# Side-chain replacements in a minibinder against a DUF433 domain-containing protein

The target was a DUF433 domain-containing protein, possibly represented here by a single domain. Its site was largely helical, with nonpolar side chains lying among lysines and a glutamine, beside a short loop.

Target sequence: MNNITIDPTIRFGKPTIKGTRITVEEVIGALAGGMDFAEITKEYGLTKNQILFAVKYVAGWMQGEVTQKYEMLARC

Starting design: SMDEAEIVRSLRILVRLDEIEDKRRRRRAVRENRREFERMFERAERRARDPRERRRIERFKRFVFNTLRIIEED

Backbone model:
């Protein structure tokens, strides 16, 4: 299942939600910054599933299951 | 206060909760795990030594609880 895109021509190769230019980092930061679903939908135009794809990607990354590392959840 | 193992376990729980297809079972599991997360964050907040550590805990707490709300949503 290909729900996250890593493309050098999009956001300098940062993982993004498939079909958008919204990075996984942006979604995680929005959640960590206190935005609720309605606010994220208004700001980024993402569905519930798209938001949760970002969460699932980070969970897999933390387990060493993906090729890139994100440490933003362990940092402020 | 919060080590990598706690963060990884927290993320795994969120993924597992999202994978529950039955809405009633998912809501019940979210409620149960919300209580456990509340206790975890209380402990982490008590042990925090400086403002930077407190800010990291606060951000992760917001992330977890906002994600739980999204998972719970119909």
């Amino acid at each position: 299942m290909n729900n996250i895109t890593i493309d050098p021509t999009i956001r300098f190769g940062k993982p993004t939600i498939k079909g958008t230019r919204i990075t996984v980092e942006e979604v995680i930061g929005a959640l960590a910054g206190g935005m609720d679903f309605a606010e994220i939908t208004k700001e980024y135009g993402l569905t519930k599933n798209q938001i949760l794809f970002a969460v699932k990607y980070v969970a897999g990354w933390m387990q060493g299951e993906v090729t890139q590392k994100y440490e933003m959840l362990a940092r402020c | 206060s919060m080590d990598e193992a706690e963060i990884v376990r927290s993320l795994r729980i969120l993924v597992r909760l999202d994978e529950i297809e039955d809405k009633r079972r998912r809501r019940r599991a979210v409620r149960e795990n919300r209580r456990e997360f509340e206790r975890m964050f209380e402990r982490a907040e008590r042990r925090a030594r400086d403002p930077r550590e407190r800010r990291r805990i606060e951000r992760f707490k917001r992330f977890v609880f906002n994600t739980l709300r999204i998972i719970e949503e119909d």

The 74-residue binder began with helix 1 against target A59, M62 and Q63, and helix 3 against a surface including target L31, A32, L52 and V55. All structures and effects described here were computed, and none was confirmed by experiment.

## F to M at position 60 and I to K at position 70

This mutant underperformed the starting design in silico. Binder F60 had touched target L73, and I70 had rested against target K48, I51 and L52. The mutant could not be placed reliably, but lysine plausibly suited that partly nonpolar, positively charged patch poorly.

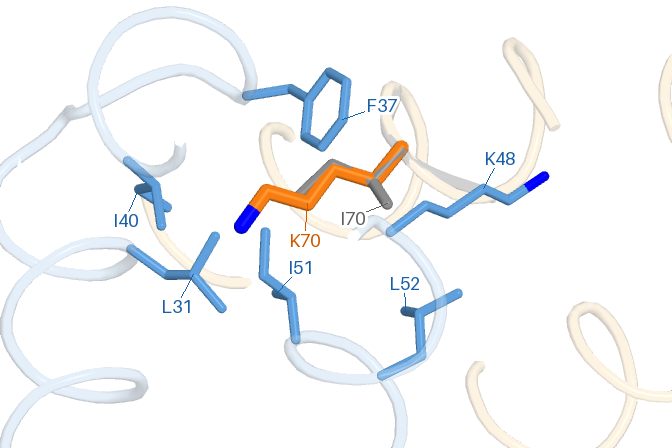
I to K at position 70, overlaid on the earlier pose near target K48, I51 and L52, with the old side chain gray, the new orange and target residues blue. Only one of the repeated predictions is pictured each time, with dashes for its possible hydrogen bonds; only those that persist from model to model count as bonds in the text.

## R to N at position 62

This replacement was predicted to be beneficial and was kept. Asparagine preserved arginine's contacts with target A32 and G34 and added a hydrogen bond to the A32 backbone, although binder I71 lost touch with target L52. A short amide probably suited this spot, where small target residues leave backbone accessible.

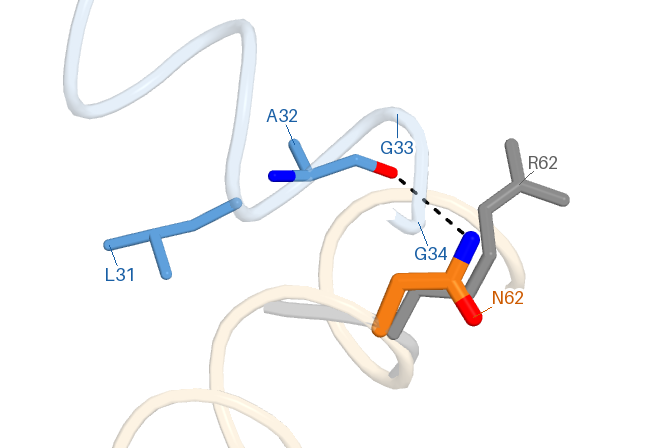
R to N at position 62, beside target A32 and G34.

## R to K at position 12 and I to D at position 70

The pair was far inferior by the score to the best design so far. Binder R12 had contacted target Q63, while I70 had lain among target F37, K48, I51 and L52. No dependable pose emerged. The cost of burying a carboxylate seemed a likelier cause than the conservative exchange at position 12.

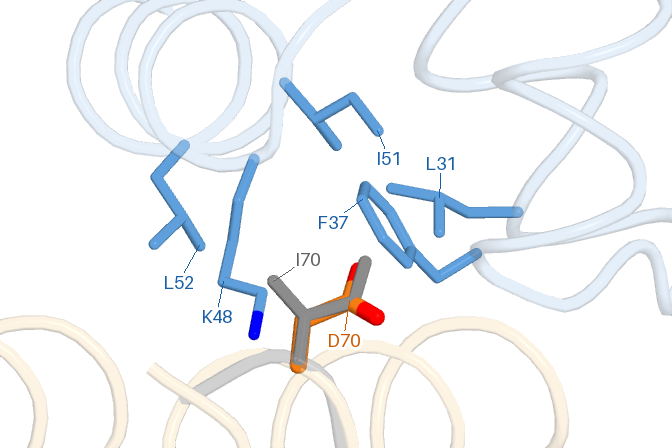
I to D at position 70, overlaid on the earlier pose near target F37, I51 and L52.

## V to M at position 8 and R to T at position 59

Together these replacements were predicted to be harmful. Binder V8 had met target M62, and R59 had met target A32. The mutant's placement was uncertain, so contacts could not explain the decline.

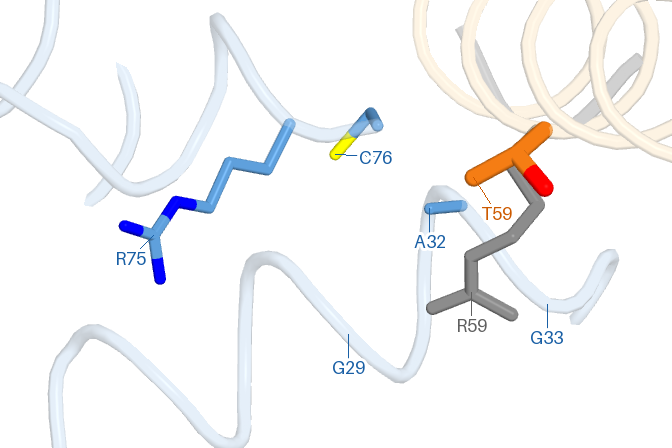
R to T at position 59, near target A32 and G33.

## A to L at position 5

The leucine mutant outperformed the best design so far in silico and succeeded it. Alanine had made no consistent contact, whereas leucine reached target Y70. A salt bridge also formed between binder E4 and target K69. The larger nonpolar side chain may have helped seat the start of helix 1.

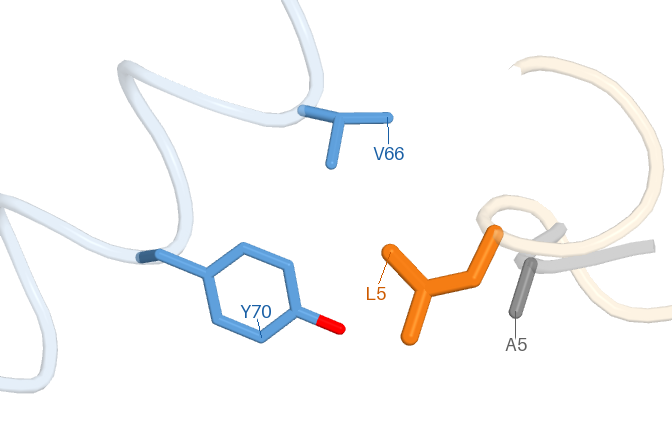
A to L at position 5, with target V66 and Y70.

## R to Q at position 12 and E to I at position 73

A large benefit was predicted, and both replacements were carried forward. Binder Q12 hydrogen-bonded to target Q63, which arginine had only grazed. I73, in the binder's terminal loop, kept the backbone hydrogen bond to target K48 and added contact with F37 and K48, plausibly covering nonpolar surface better than glutamate. Binder I71 also gained a backbone bond to K48, while L5 left target Y70. Neither replacement could be credited alone.

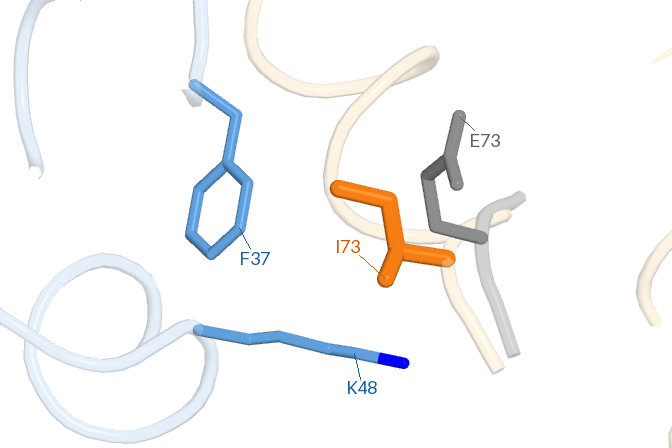
E to I at position 73, beside target F37 and K48.

## I to D at position 70 and I to Q at position 73

This mutant underperformed severely in silico. Both isoleucines had contacted target F37 and K48, and no trustworthy pose was obtained without them. Polar groups presumably could not substitute for this hydrocarbon cover, even with a lysine near the aspartate.

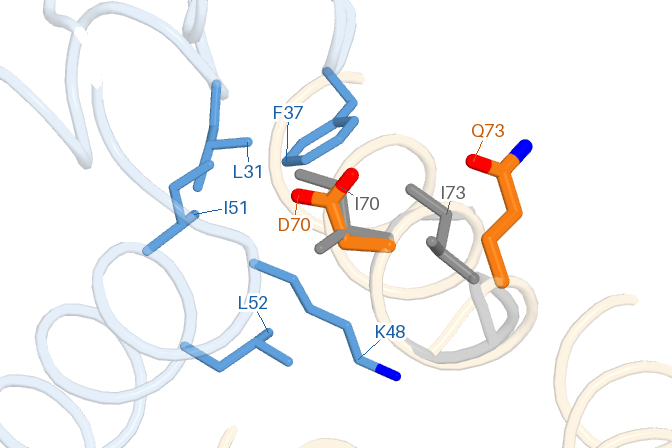
I to D at position 70 and I to Q at position 73, overlaid on the earlier pose near target F37 and K48.

## I to K at position 7 and V to N at position 8

Superior by the score, this mutant became the best design so far. Binder I7 had only brushed target M62, and lysine made no lasting contact. N8 retained valine's contacts with target M62, Q63 and V66 while hydrogen-bonding to the side chain and backbone of Q63. Binder Q12 shifted its bond from Q63 to the target A59 backbone. These bonds may have helped, though the lysine's contribution was not separated.

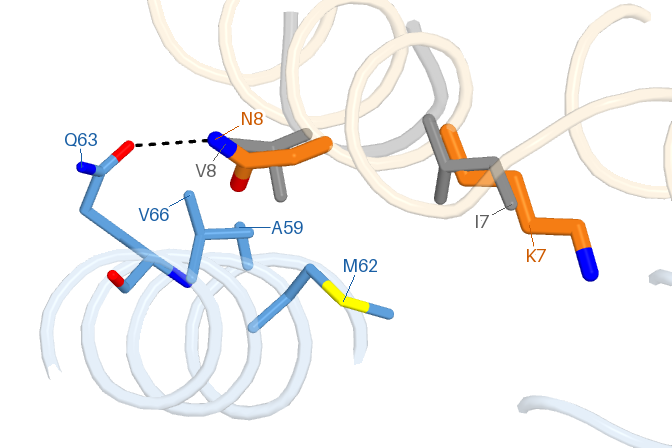
V to N at position 8 and I to K at position 7, near target M62, Q63 and V66.

## L to F at position 5 and L to Y at position 11

The combination was predicted to be neutral and was not kept. Binder F5 touched target V66, as leucine by then did. Y11 extended the contact with target A59 and M62 to V55 and V58, suggesting room for a ring without a clear reward.

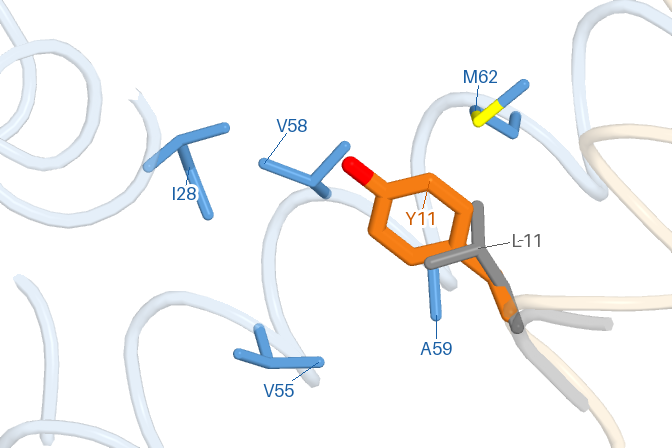
L to Y at position 11, among target V55, V58, A59 and M62.

## T to A at position 67 and I to L at position 70

These replacements were predicted to be strongly deleterious. Alanine gave up threonine's contact with target V55. Leucine kept target F37 and I51 and made a backbone hydrogen bond to K48, but no longer nestled against K48 or L52. Binder I71 lost its own bond to K48. Side-chain shape therefore seemed to matter, at one position or both.

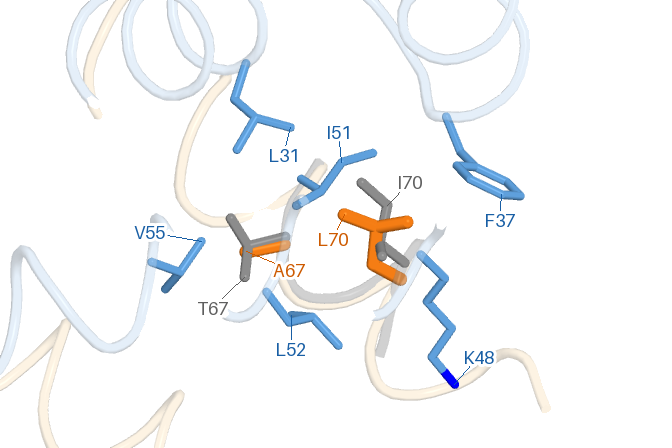
I to L at position 70 and T to A at position 67, near target F37, L52 and V55.

## E to K at position 4

The charge reversal was predicted to be harmless but offered no gain, and glutamate stayed. Binder E4 had skimmed target M62, V66 and K69. Lysine contacted target M62 and formed a salt bridge with E65, while binder V15 lost target K56. With both charges nearby, this edge apparently accepted either sign.

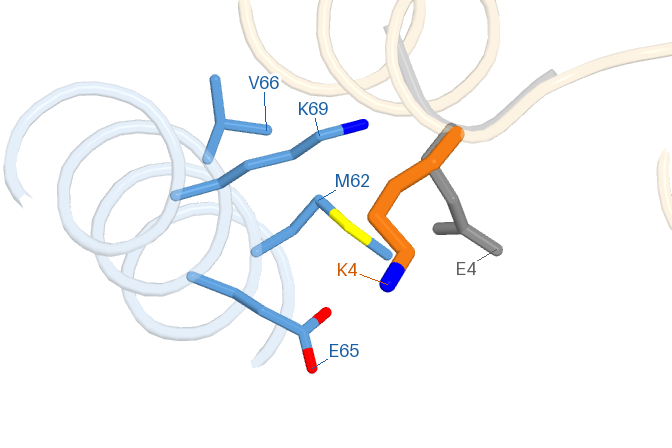
E to K at position 4, near target M62, E65 and K69.

## E to R at position 4 and N to A at position 8

This mutant roughly matched the best design so far in silico and was set aside. Binder R4 formed a salt bridge with target E65, while A8 touched only M62 and lost asparagine's bonds to Q63. Either those bonds were dispensable or the new charge pair compensated.

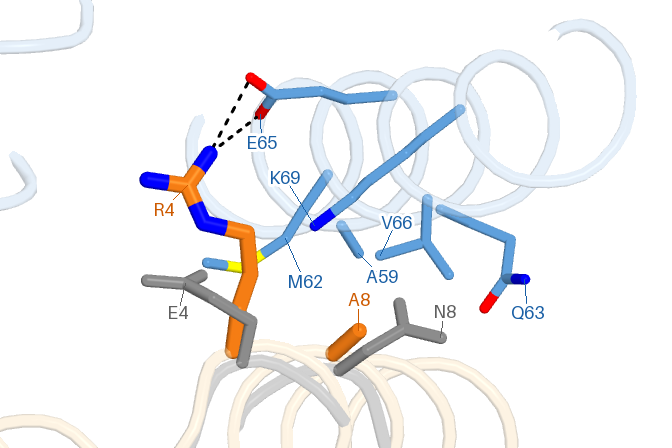
N to A at position 8 and E to R at position 4, near target M62, Q63 and E65.

## L to M at position 5 and L to I at position 11

By the score, this pair made little difference, and both leucines remained. Binder M5 lost contact with target V66, whereas I11 still met A59 and M62. Binder N8 also lost its bond to the Q63 backbone, suggesting a forgiving fit along helix 1.

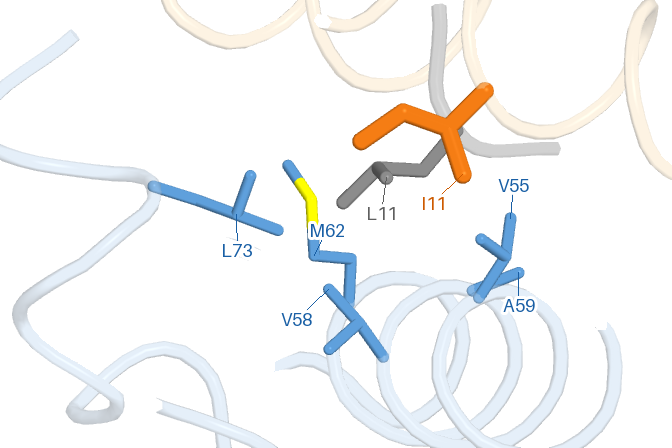
L to I at position 11, beside target A59 and M62.

## R to L at position 59

A neutral effect was predicted, so arginine was retained. Leucine lay against target A32 just as arginine had, although binder N62 lost contact with target G34. The positive charge thus appeared unnecessary.

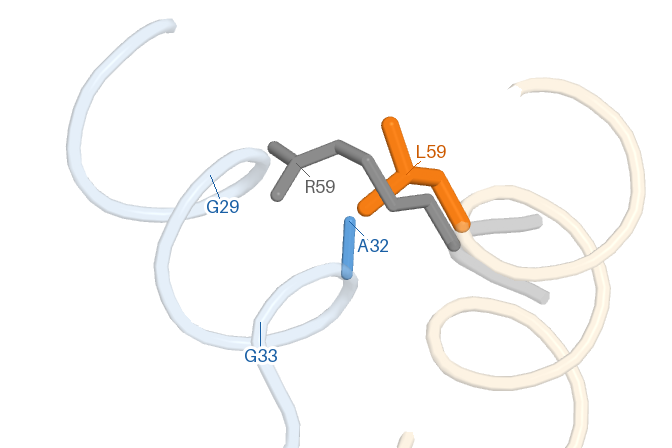
R to L at position 59, near target G29, A32 and G33.

## N to D at position 66 and I to P at position 70

The mutant was markedly inferior by the score. Binder N66 had hydrogen-bonded to the backbone of target L31 and M35, and I70 had filled the adjacent nonpolar patch. The new pose was unreliable, but aspartate lacks asparagine's hydrogen-bond donor and proline disrupts helices, so either could have been responsible.

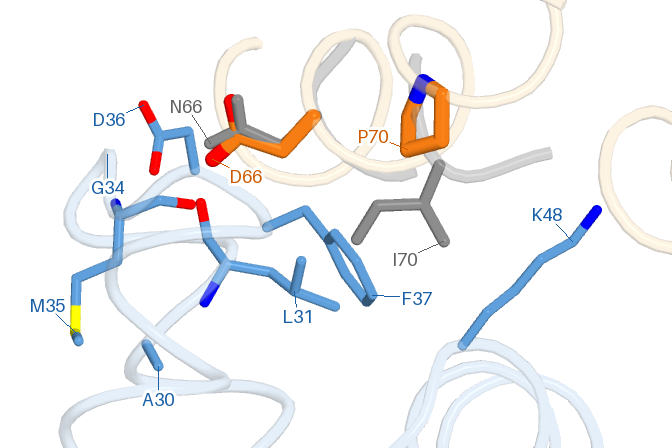
I to P at position 70 and N to D at position 66, overlaid on the earlier pose near target L31, M35 and F37.

## N to F at position 8 and L to F at position 11

The two phenylalanines performed about as well in silico as the best design so far and were not adopted. Binder F8 covered target M62, Q63 and V66 without asparagine's hydrogen bonds, and F11 added V55 and V58 to leucine's contacts. Extra nonpolar contact may have offset the lost bonds.

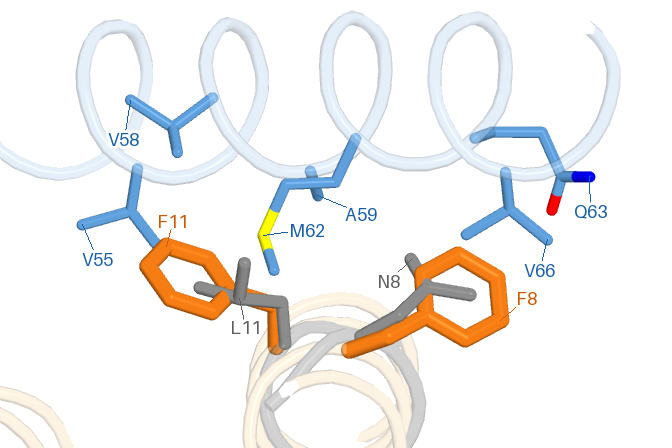
N to F at position 8 and L to F at position 11, near target V55, M62 and Q63.

## The resulting design and the target's preferences

The best design overall carried the new binder residues L5, K7, N8, Q12, N62 and I73. It far outperformed the starting design in silico, with a confidently modelled interface.

Final design: SMDELEKNRSLQILVRLDEIEDKRRRRRAVRENRREFERMFERAERRARDPRERRRIERFKNFVFNTLRIIEID

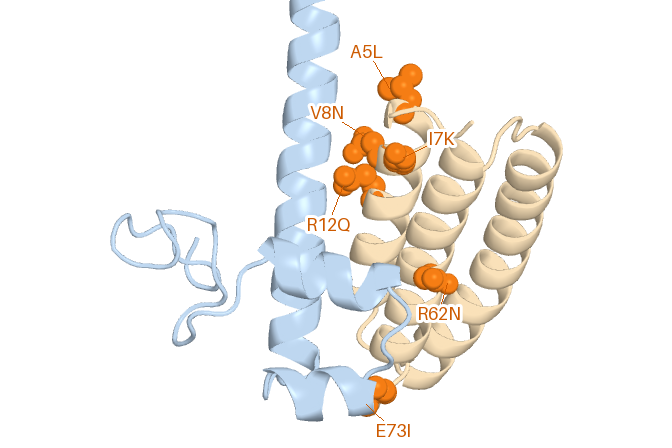
The final complex, with the target pale blue, the binder pale orange and side chains differing from the start shown as orange spheres.

The predictions favored a nonpolar anchor at the end of helix 3, with binder I70 and I73 against target F37 and K48, I70 also reaching I51 and L52, and T67 against V55. Binder F63 covered target I28, L31, A32 and V55, but was never varied. Neutral amides were favored near the target backbone, with binder N62 bonding to A32 and N66 to L31 and M35.

Helix 1 appeared more permissive. Leucine was preferred to alanine at position 5, and N8 and Q12 supplied hydrogen bonds, though N8 seemed replaceable. Position 11 accepted aliphatic or aromatic side chains, and position 4 either charge. The predictions argued most against charge or proline at position 70, and against leucine there combined with alanine at 67. Every mutant lacking I70 fared worse, although each also carried a second replacement.